Scientist: The target is a plasmid stabilization protein from Pseudomonadota: MKLVFSREARDDFVRLRTFIAEHDAAAAERIARALVQGIGRLTRHPRLGKRVAIAPEEFAPDEIRDWLVSAYVVRYLVLGDRVVVLRIWHEKEDRP

The starting binder is a nanobody: EVQLVESGGGLVQAGGSLRLSCVASGITLSPYITAWYRQPPGNERDWVATILLDGTKYADSVKGRFTVSRDNAKNTLYLQMNSLEPEDTATYYCWDGVFNIWGQGTLVTVSS

Folding the sequences together gives this model.
Amino acid sequence: MKLVFSREARDDFVRLRTFIAEHDAAAAERIARALVQGIGRLTRHPRLGKRVAIAPEEFAPDEIRDWLVSAYVVRYLVLGDRVVVLRIWHEKEDRP
Amino acid sequence: EVQLVESGGGLVQAGGSLRLSCVASGITLSPYITAWYRQPPGNERDWVATILLDGTKYADSVKGRFTVSRDNAKNTLYLQMNSLEPEDTATYYCWDGVFNIWGQGTLVTVSS
Repeated sequence: MKLVFSREARDDFVRLRTFIAEHDAAAAERIARALVQGIGRLTRHPRLGKRVAIAPEEFAPDEIRDWLVSAYVVRYLVLGDRVVVLRIWHEKEDRP
Repeated sequence: EVQLVESGGGLVQAGGSLRLSCVASGITLSPYITAWYRQPPGNERDWVATILLDGTKYADSVKGRFTVSRDNAKNTLYLQMNSLEPEDTATYYCWDGVFNIWGQGTLVTVSS
């Protein structure tokens, strides 16, 4: 499957990498590599992520999923021939 | 400020039609995934339709009667509802999957 990043996901990745690098450049590089590897796995196994909960016992459409990589949540979409990365954030950020 | 605003709800007789609008402000509506849900009075929220980049999906209860569309120039998602039944009475909500945000809802009441 093809891998596509939304504009929002690209901005998220830059933001996260820049923030980490200001405090620990080695950690920023390690985490960036782990994210690239984890995201790359979705092209072969697109349903590794969990369905997105929008309320107790209620889920978003099955095509949108969350995948946890090294304390980062990757929200992505499965469309026919592609995986679209929608958002990336640290699990301790206040994201739904 | 980021928000979705639904409109077009109201009272209609069974067999009638309504078109709902969902206008986004502060963001561009996702080209990848958006959806319509509804919440009947006193009941849980039900899925109605999903708009994907490569197609649309509908709940069985609305297939053939409801049609979704979007107008990118107006940053607006539409739900065309035909052949309305009393069971379609609900507050209708739109949802954007990239930003994970909901509108405030618009009430549709279908009388027999």

Numbering runs sequentially along each chain, without an antibody scheme. Where do they meet?

Colleague: Mostly on the target's strands, which offer hydrophobic residues such as Ile54, Pro61, Ile64, Leu77, Leu79, Val84 and Leu86. A target helix adds Arg7 and Glu8, and loops supply Ser6, Glu63 and Pro96. All the structures and binding effects we discuss are computed, not measured.

Scientist: Take I33T/N100G. Binder Ile33, in CDR1, rests against target Pro61, Ile64 and Leu77, and Asn100, in CDR3, against target Pro96. Could this weaken the interaction?

Colleague: Yes, it is predicted to weaken it greatly, leaving no reliable pose. Threonine may be too small and polar for that hydrophobic patch, though this candidate alone cannot separate the substitutions.

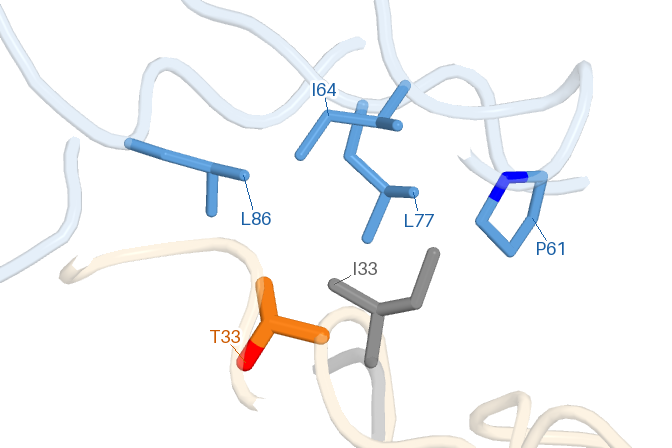
I33T, laid onto the earlier pose, near target Pro61, Ile64 and Leu77, with the old side chain gray, the new one orange and target residues blue. These views use one predicted model apiece and draw its polar contacts as dashes; the text goes by what most predictions agree on, which may be fewer bonds.

Scientist: In CDR3, binder Trp95 touches target Pro61, and binder Asn100 touches target Pro96. Any binding penalty from W95I/N100V?

Colleague: Yes, a large predicted penalty. The new contacts are uncertain, but isoleucine may fail to fill the space left by tryptophan's broad ring. The valine could also contribute.

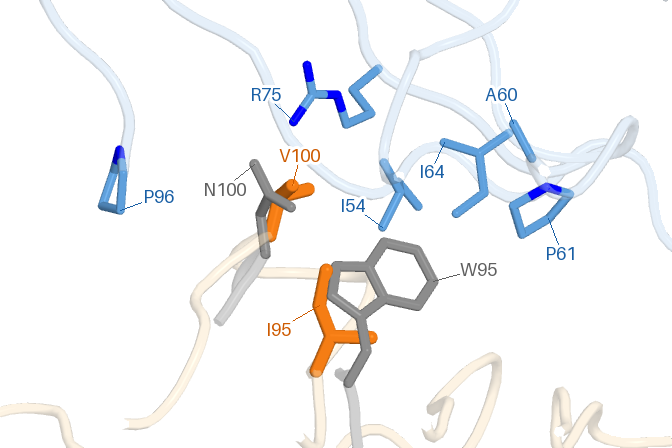
W95I/N100V with target Ile54, Pro61, Ile64 and Pro96.

Scientist: Binder Tyr32, in CDR1, lies against target Ser6, Leu77, Val84 and Leu86, while binder Gly97 grazes target Ile64 and Arg75. Y32I/G97W would impair recognition: true?

Colleague: True, modelled recognition is badly impaired, and no trustworthy arrangement emerges. Removing one ring may leave a gap, while adding another at a glycine may crowd CDR3.

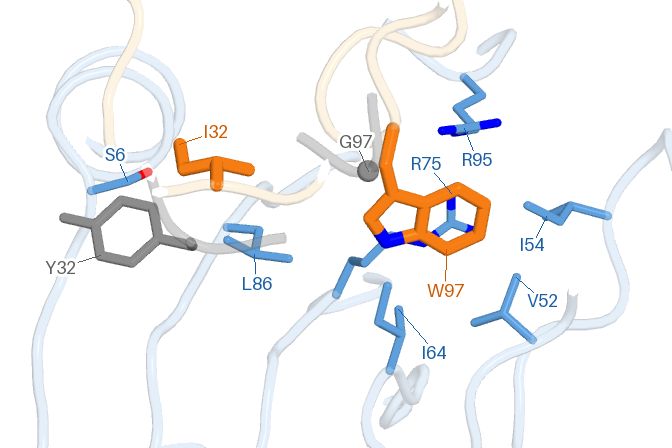
Y32I/G97W with target Ser6, Ile64, Arg75 and Leu86.

Scientist: Y32S changes only that tyrosine, over target Ser6 and the hydrophobic strands. How should it rank against the running best?

Colleague: Far below it in predicted binding, with no dependable pose. This isolates the position and suggests that a small hydroxyl-bearing side chain cannot replace the ring's packing.

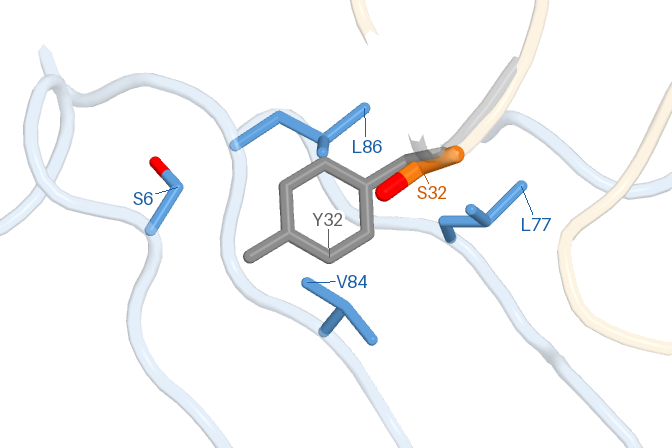
Y32S, laid onto the earlier pose, with target Ser6, Leu77, Val84 and Leu86.

Scientist: N100M replaces the binder asparagine beside target Pro96. Could it weaken the interaction?

Colleague: Unlikely; predicted binding stays similar, so the starting design remains the running best. Methionine reaches target Val52, Ile54 and Arg75, while binder Glu44 comes near the like-charged target Glu57. Repulsion or methionine's flexibility might offset the added packing.

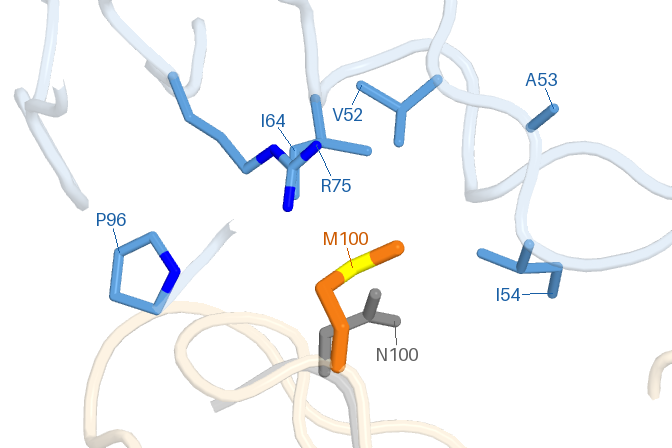
N100M with target Val52, Ile54, Arg75 and Pro96.

Scientist: Y32V/G97A alters the binder tyrosine on target Val84 and Leu86, and the glycine skimming target Ile64. Any penalty?

Colleague: Yes, a heavy one is predicted, and the binder cannot be placed with confidence. Valine is hydrophobic but probably too short to cover the tyrosine's patch. Alanine's share is unknown.

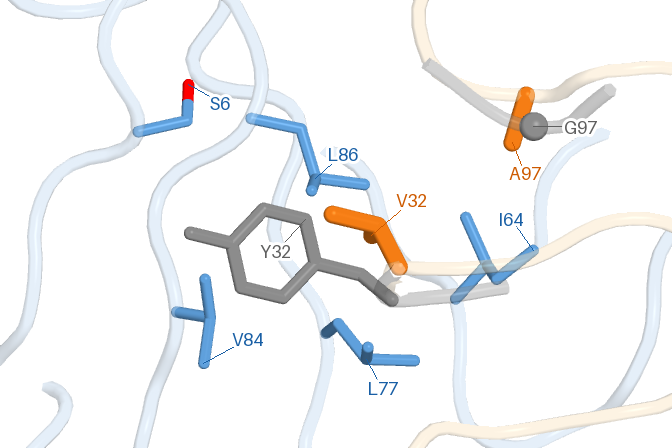
Y32V/G97A with target Ser6, Ile64, Val84 and Leu86.

Scientist: N100G alone removes the binder side chain touching target Pro96. Is it true that recognition would suffer?

Colleague: Not true; predicted recognition holds steady, and the running best is unchanged. Glycine only brushes target Arg75 and Pro96, and binder Glu44 again approaches target Glu57. The asparagine seems dispensable, which points to I33T as the likely problem in I33T/N100G.

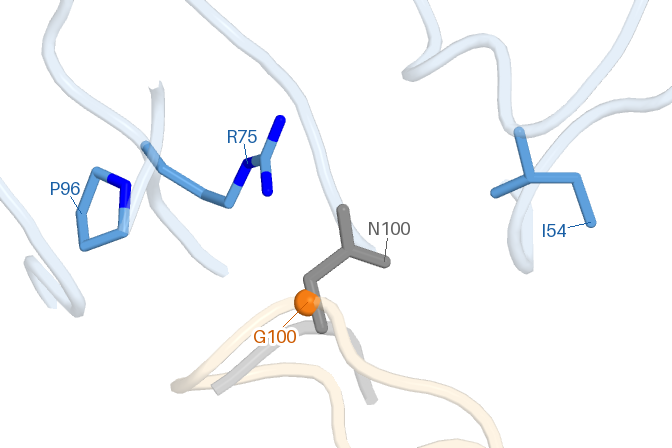
N100G with target Ile54, Arg75 and Pro96.

Scientist: Binder Ala35 has no consistent target contact. Where does A35F rank against the running best?

Colleague: Far below, by prediction, without a credible pose. Contacts don't explain this, though a bulky ring might disturb the nanobody's own packing.

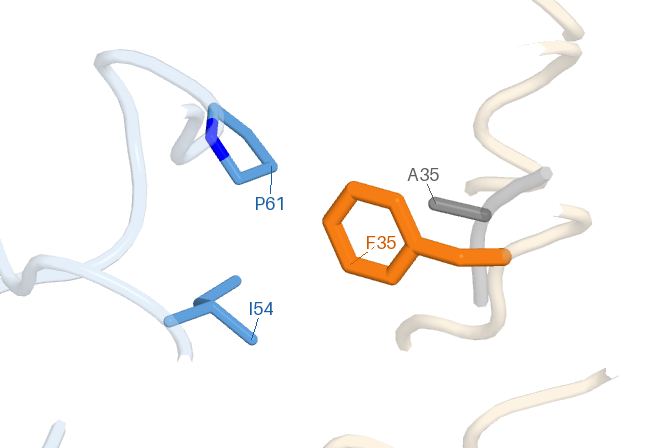
A35F with target Ile54 and Pro61.

Scientist: In CDR2, binder Leu53 and Asp54 both lean on target Leu79. Could L53Y/D54E weaken the interaction?

Colleague: Yes, it is expected to weaken it sharply, and the binder's placement becomes uncertain. Both side chains grow, so the loop may no longer fit around that leucine.

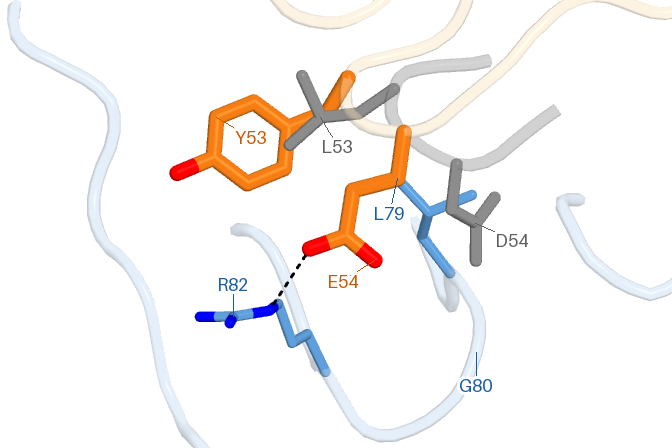
L53Y/D54E with target Leu79, Gly80 and Arg82.

Scientist: Binder Asp54 touches target Leu79, and Phe99, in CDR3, sits against target Glu8. Any penalty from D54V/F99R?

Colleague: Yes, a predicted penalty. Valine keeps only a glancing contact with target Leu79. Arginine forms a salt bridge with target Glu8 but also approaches target Arg7 and Arg87. Lost packing or charge repulsion may outweigh the bridge.

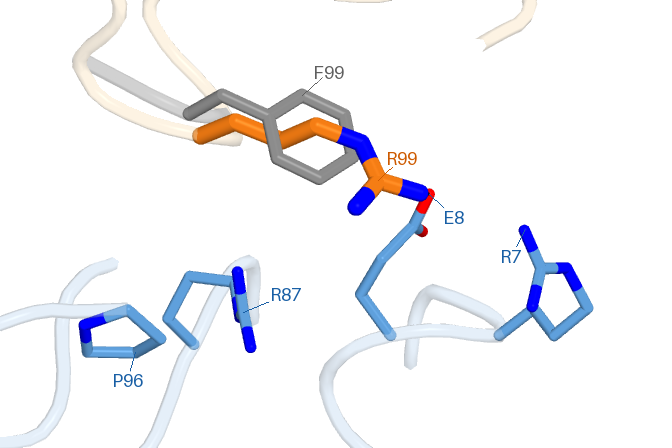
F99R with target Arg7, Glu8, Arg87 and Pro96.

Scientist: S30G/F99R replaces that same phenylalanine on target Glu8, along with binder Ser30, which has no lasting target contact. It would impair recognition: true?

Colleague: Not true; predicted recognition improves, and this becomes the running best. Binder Arg99 packs against target Glu8 and forms the salt bridge, still near target Arg87, while the glycine makes no regular contact. Binder Tyr32 gains a hydrogen bond to the target's Arg7 backbone but loses its packing on target Leu86, and binder Ile33 and Trp95 lose theirs on target Pro61. The charge pairing plausibly helps, and glycine may let CDR1 settle differently, but neither is isolated.

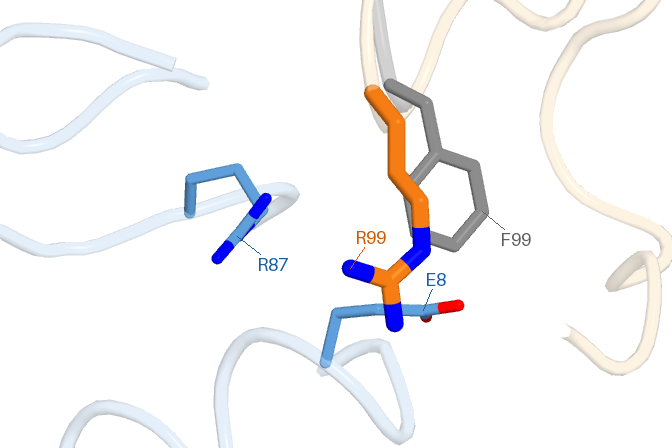
F99R with target Glu8 and Arg87.

Scientist: Carrying both forward, consider D54Y/R99V. Binder Asp54 contacts target Leu79, and binder Arg99 pairs with target Glu8. How does it rank?

Colleague: Far below the running best in predicted binding. Tyrosine lies against target Leu79 and Arg82, while valine merely grazes target Arg87 and Pro96. The lost salt bridge is a likely cause, although the tyrosine may carry its own cost.

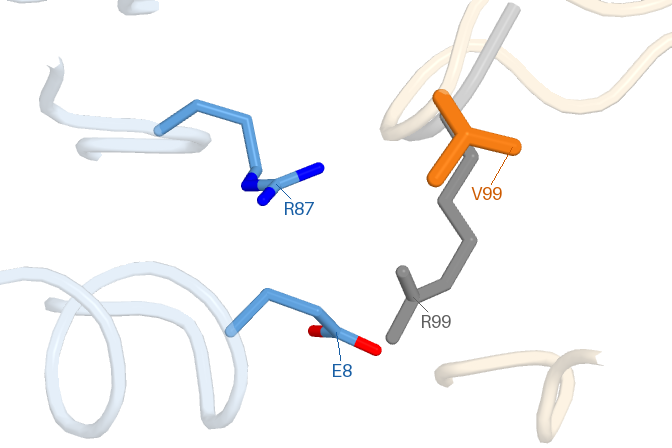
R99V with target Glu8 and Arg87.

Scientist: Binder Trp95 now rests on target Ile54 and Ala55, and binder Asn100 on that same isoleucine. Could W95F/N100M weaken the interaction?

Colleague: Yes, severely, according to the prediction, which yields no reliable pose. N100M is neutral in the starting design, so suspicion falls on the smaller ring at binder position 95, though the background differs.

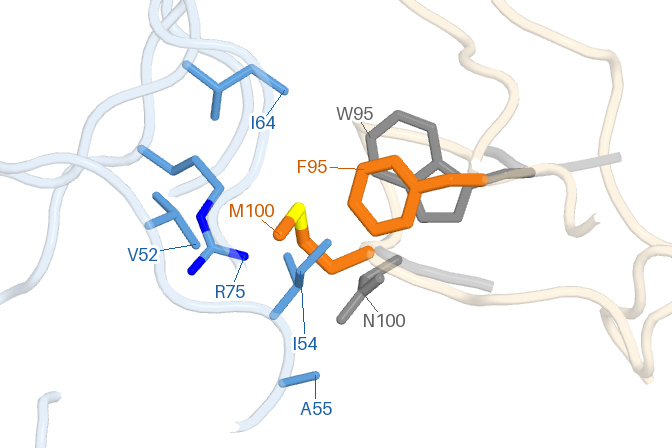
W95F/N100M with target Val52, Ile54, Ala55 and Arg75.

Scientist: Binder Tyr32 now touches target Ser6 and Val84 and bonds to the target's Arg7 backbone. Binder Val98 touches target Glu8. Any penalty from Y32R/V98A?

Colleague: Yes, a large computed penalty, with the new contacts unresolved. Arginine may put charge on a largely hydrophobic patch, while alanine offers less surface for packing.

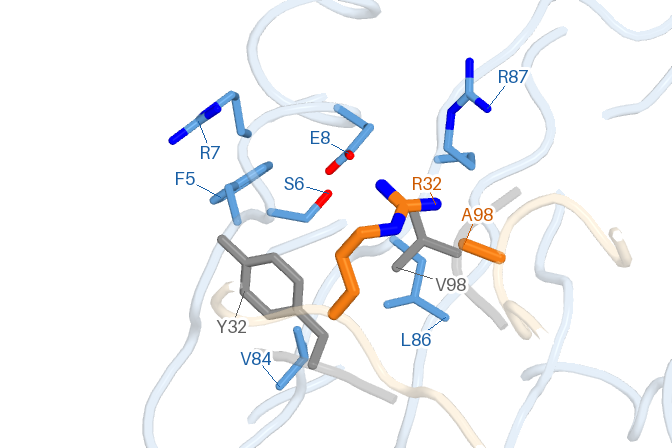
Y32R/V98A, laid onto the earlier pose, with target Ser6, Arg7, Glu8 and Val84.

Scientist: Binder Thr28, in CDR1, lightly touches target Arg7 and Glu8. T28P would impair recognition: true?

Colleague: True, predicted recognition falls steeply. Proline makes no stable target contact, and the binder shifts. Its Tyr32, Ile33 and Tyr37 gain packing on target Leu86, Pro61 and Ile54, respectively. However, its Tyr32 loses the backbone hydrogen bond, and its Trp47 and Asn100 come away from target Phe59 and Ile54. Proline's rigid backbone may reshape CDR1, with effects well beyond its own contacts.

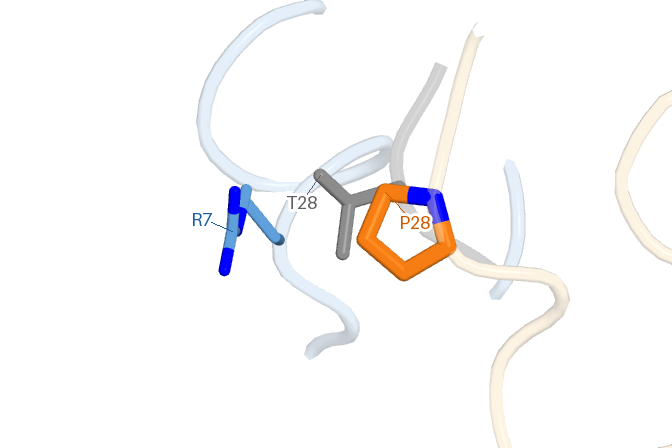
T28P with target Arg7.

Scientist: Y32S/L53M changes the binder tyrosine at target Ser6, Arg7 and Val84, and a leucine now just brushing target Leu79, Arg82 and Val84. Where does it rank?

Colleague: Far below the running best, as modelled, with no convincing placement. Y32S alone is very damaging in the starting design and could account for this, so we learn little about methionine.

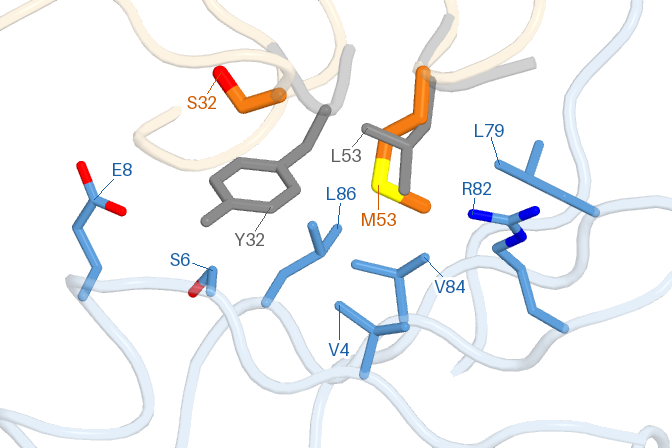
Y32S/L53M, laid onto the earlier pose, with target Ser6, Leu79, Arg82 and Val84.

Scientist: Y32F/L52F alters the binder tyrosine bonded to the target's Arg7 backbone and a CDR2 leucine resting on target Leu79. Could it weaken the interaction?

Colleague: Yes, predicted binding is much weaker, and the pose is unresolved. Phenylalanine keeps tyrosine's ring, so the missing hydroxyl may matter, or the added bulk at binder position 52 may crowd CDR2.

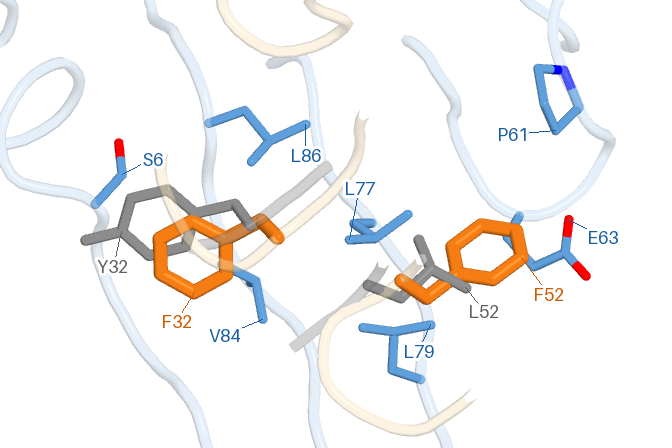
Y32F/L52F with target Ser6, Glu63, Leu79 and Val84.

Scientist: Binder Asn100 sits against target Ile54. Any penalty from N100F?

Colleague: None; it's a predicted bonus, and this becomes the running best. Phenylalanine nestles among target Val52, Ile54, Ala60, Ile64 and Arg75. The binder shifts, bringing its Tyr32, Tyr37 and Arg45 against target Leu86, Ile54 and Glu58, respectively. Its Tyr32 loses the backbone hydrogen bond, and its Trp47 leaves target Phe59. A broad, rigid ring probably fills this hydrophobic patch better than flexible methionine, though those candidates have different backgrounds.

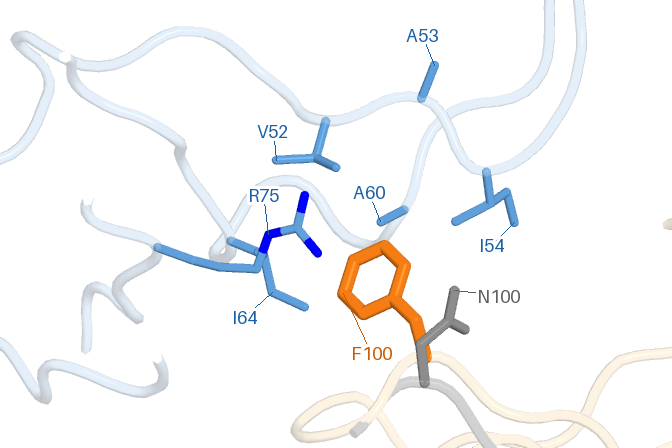
N100F with target Val52, Ile54, Ala60, Ile64 and Arg75.

Scientist: Which design is best overall?

Colleague: S30G/F99R/N100F, predicted to bind far better than the start, with moderate confidence in its interface: EVQLVESGGGLVQAGGSLRLSCVASGITLGPYITAWYRQPPGNERDWVATILLDGTKYADSVKGRFTVSRDNAKNTLYLQMNSLEPEDTATYYCWDGVRFIWGQGTLVTVSS

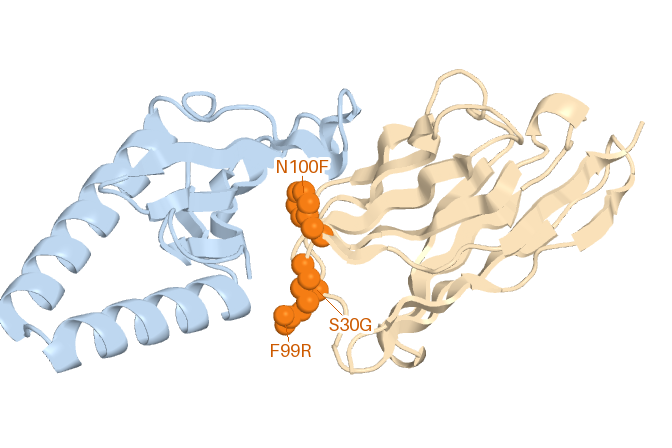
The final complex, with the target pale blue, the binder pale orange and side chains differing from the start as orange spheres.

Scientist: So what does this target want from a binder?

Colleague: The predictions favor hydrophobic coverage of its strands. That means binder Tyr32 over target Val84 and Leu86, binder Ile33 against target Pro61, Ile64 and Leu77, and the large aromatics Trp95 and Phe100 of CDR3 around target Ile54 and Ile64. The CDR2 leucines cover target Leu79. Complementary charges accompany that packing: binder Arg99, Lys57 and Arg45 pair with target Glu8, Glu63 and Glu58, respectively, though no candidate varies the latter two positions.

They argue against serine at binder position 32, proline at 28 and a bulky ring at 35. With less certainty, because the substitutions come paired, they also disfavor other replacements for binder Tyr32, smaller side chains at 33 or 95, replacing the binder's Gly97, and enlarging its CDR2 residues beside target Leu79.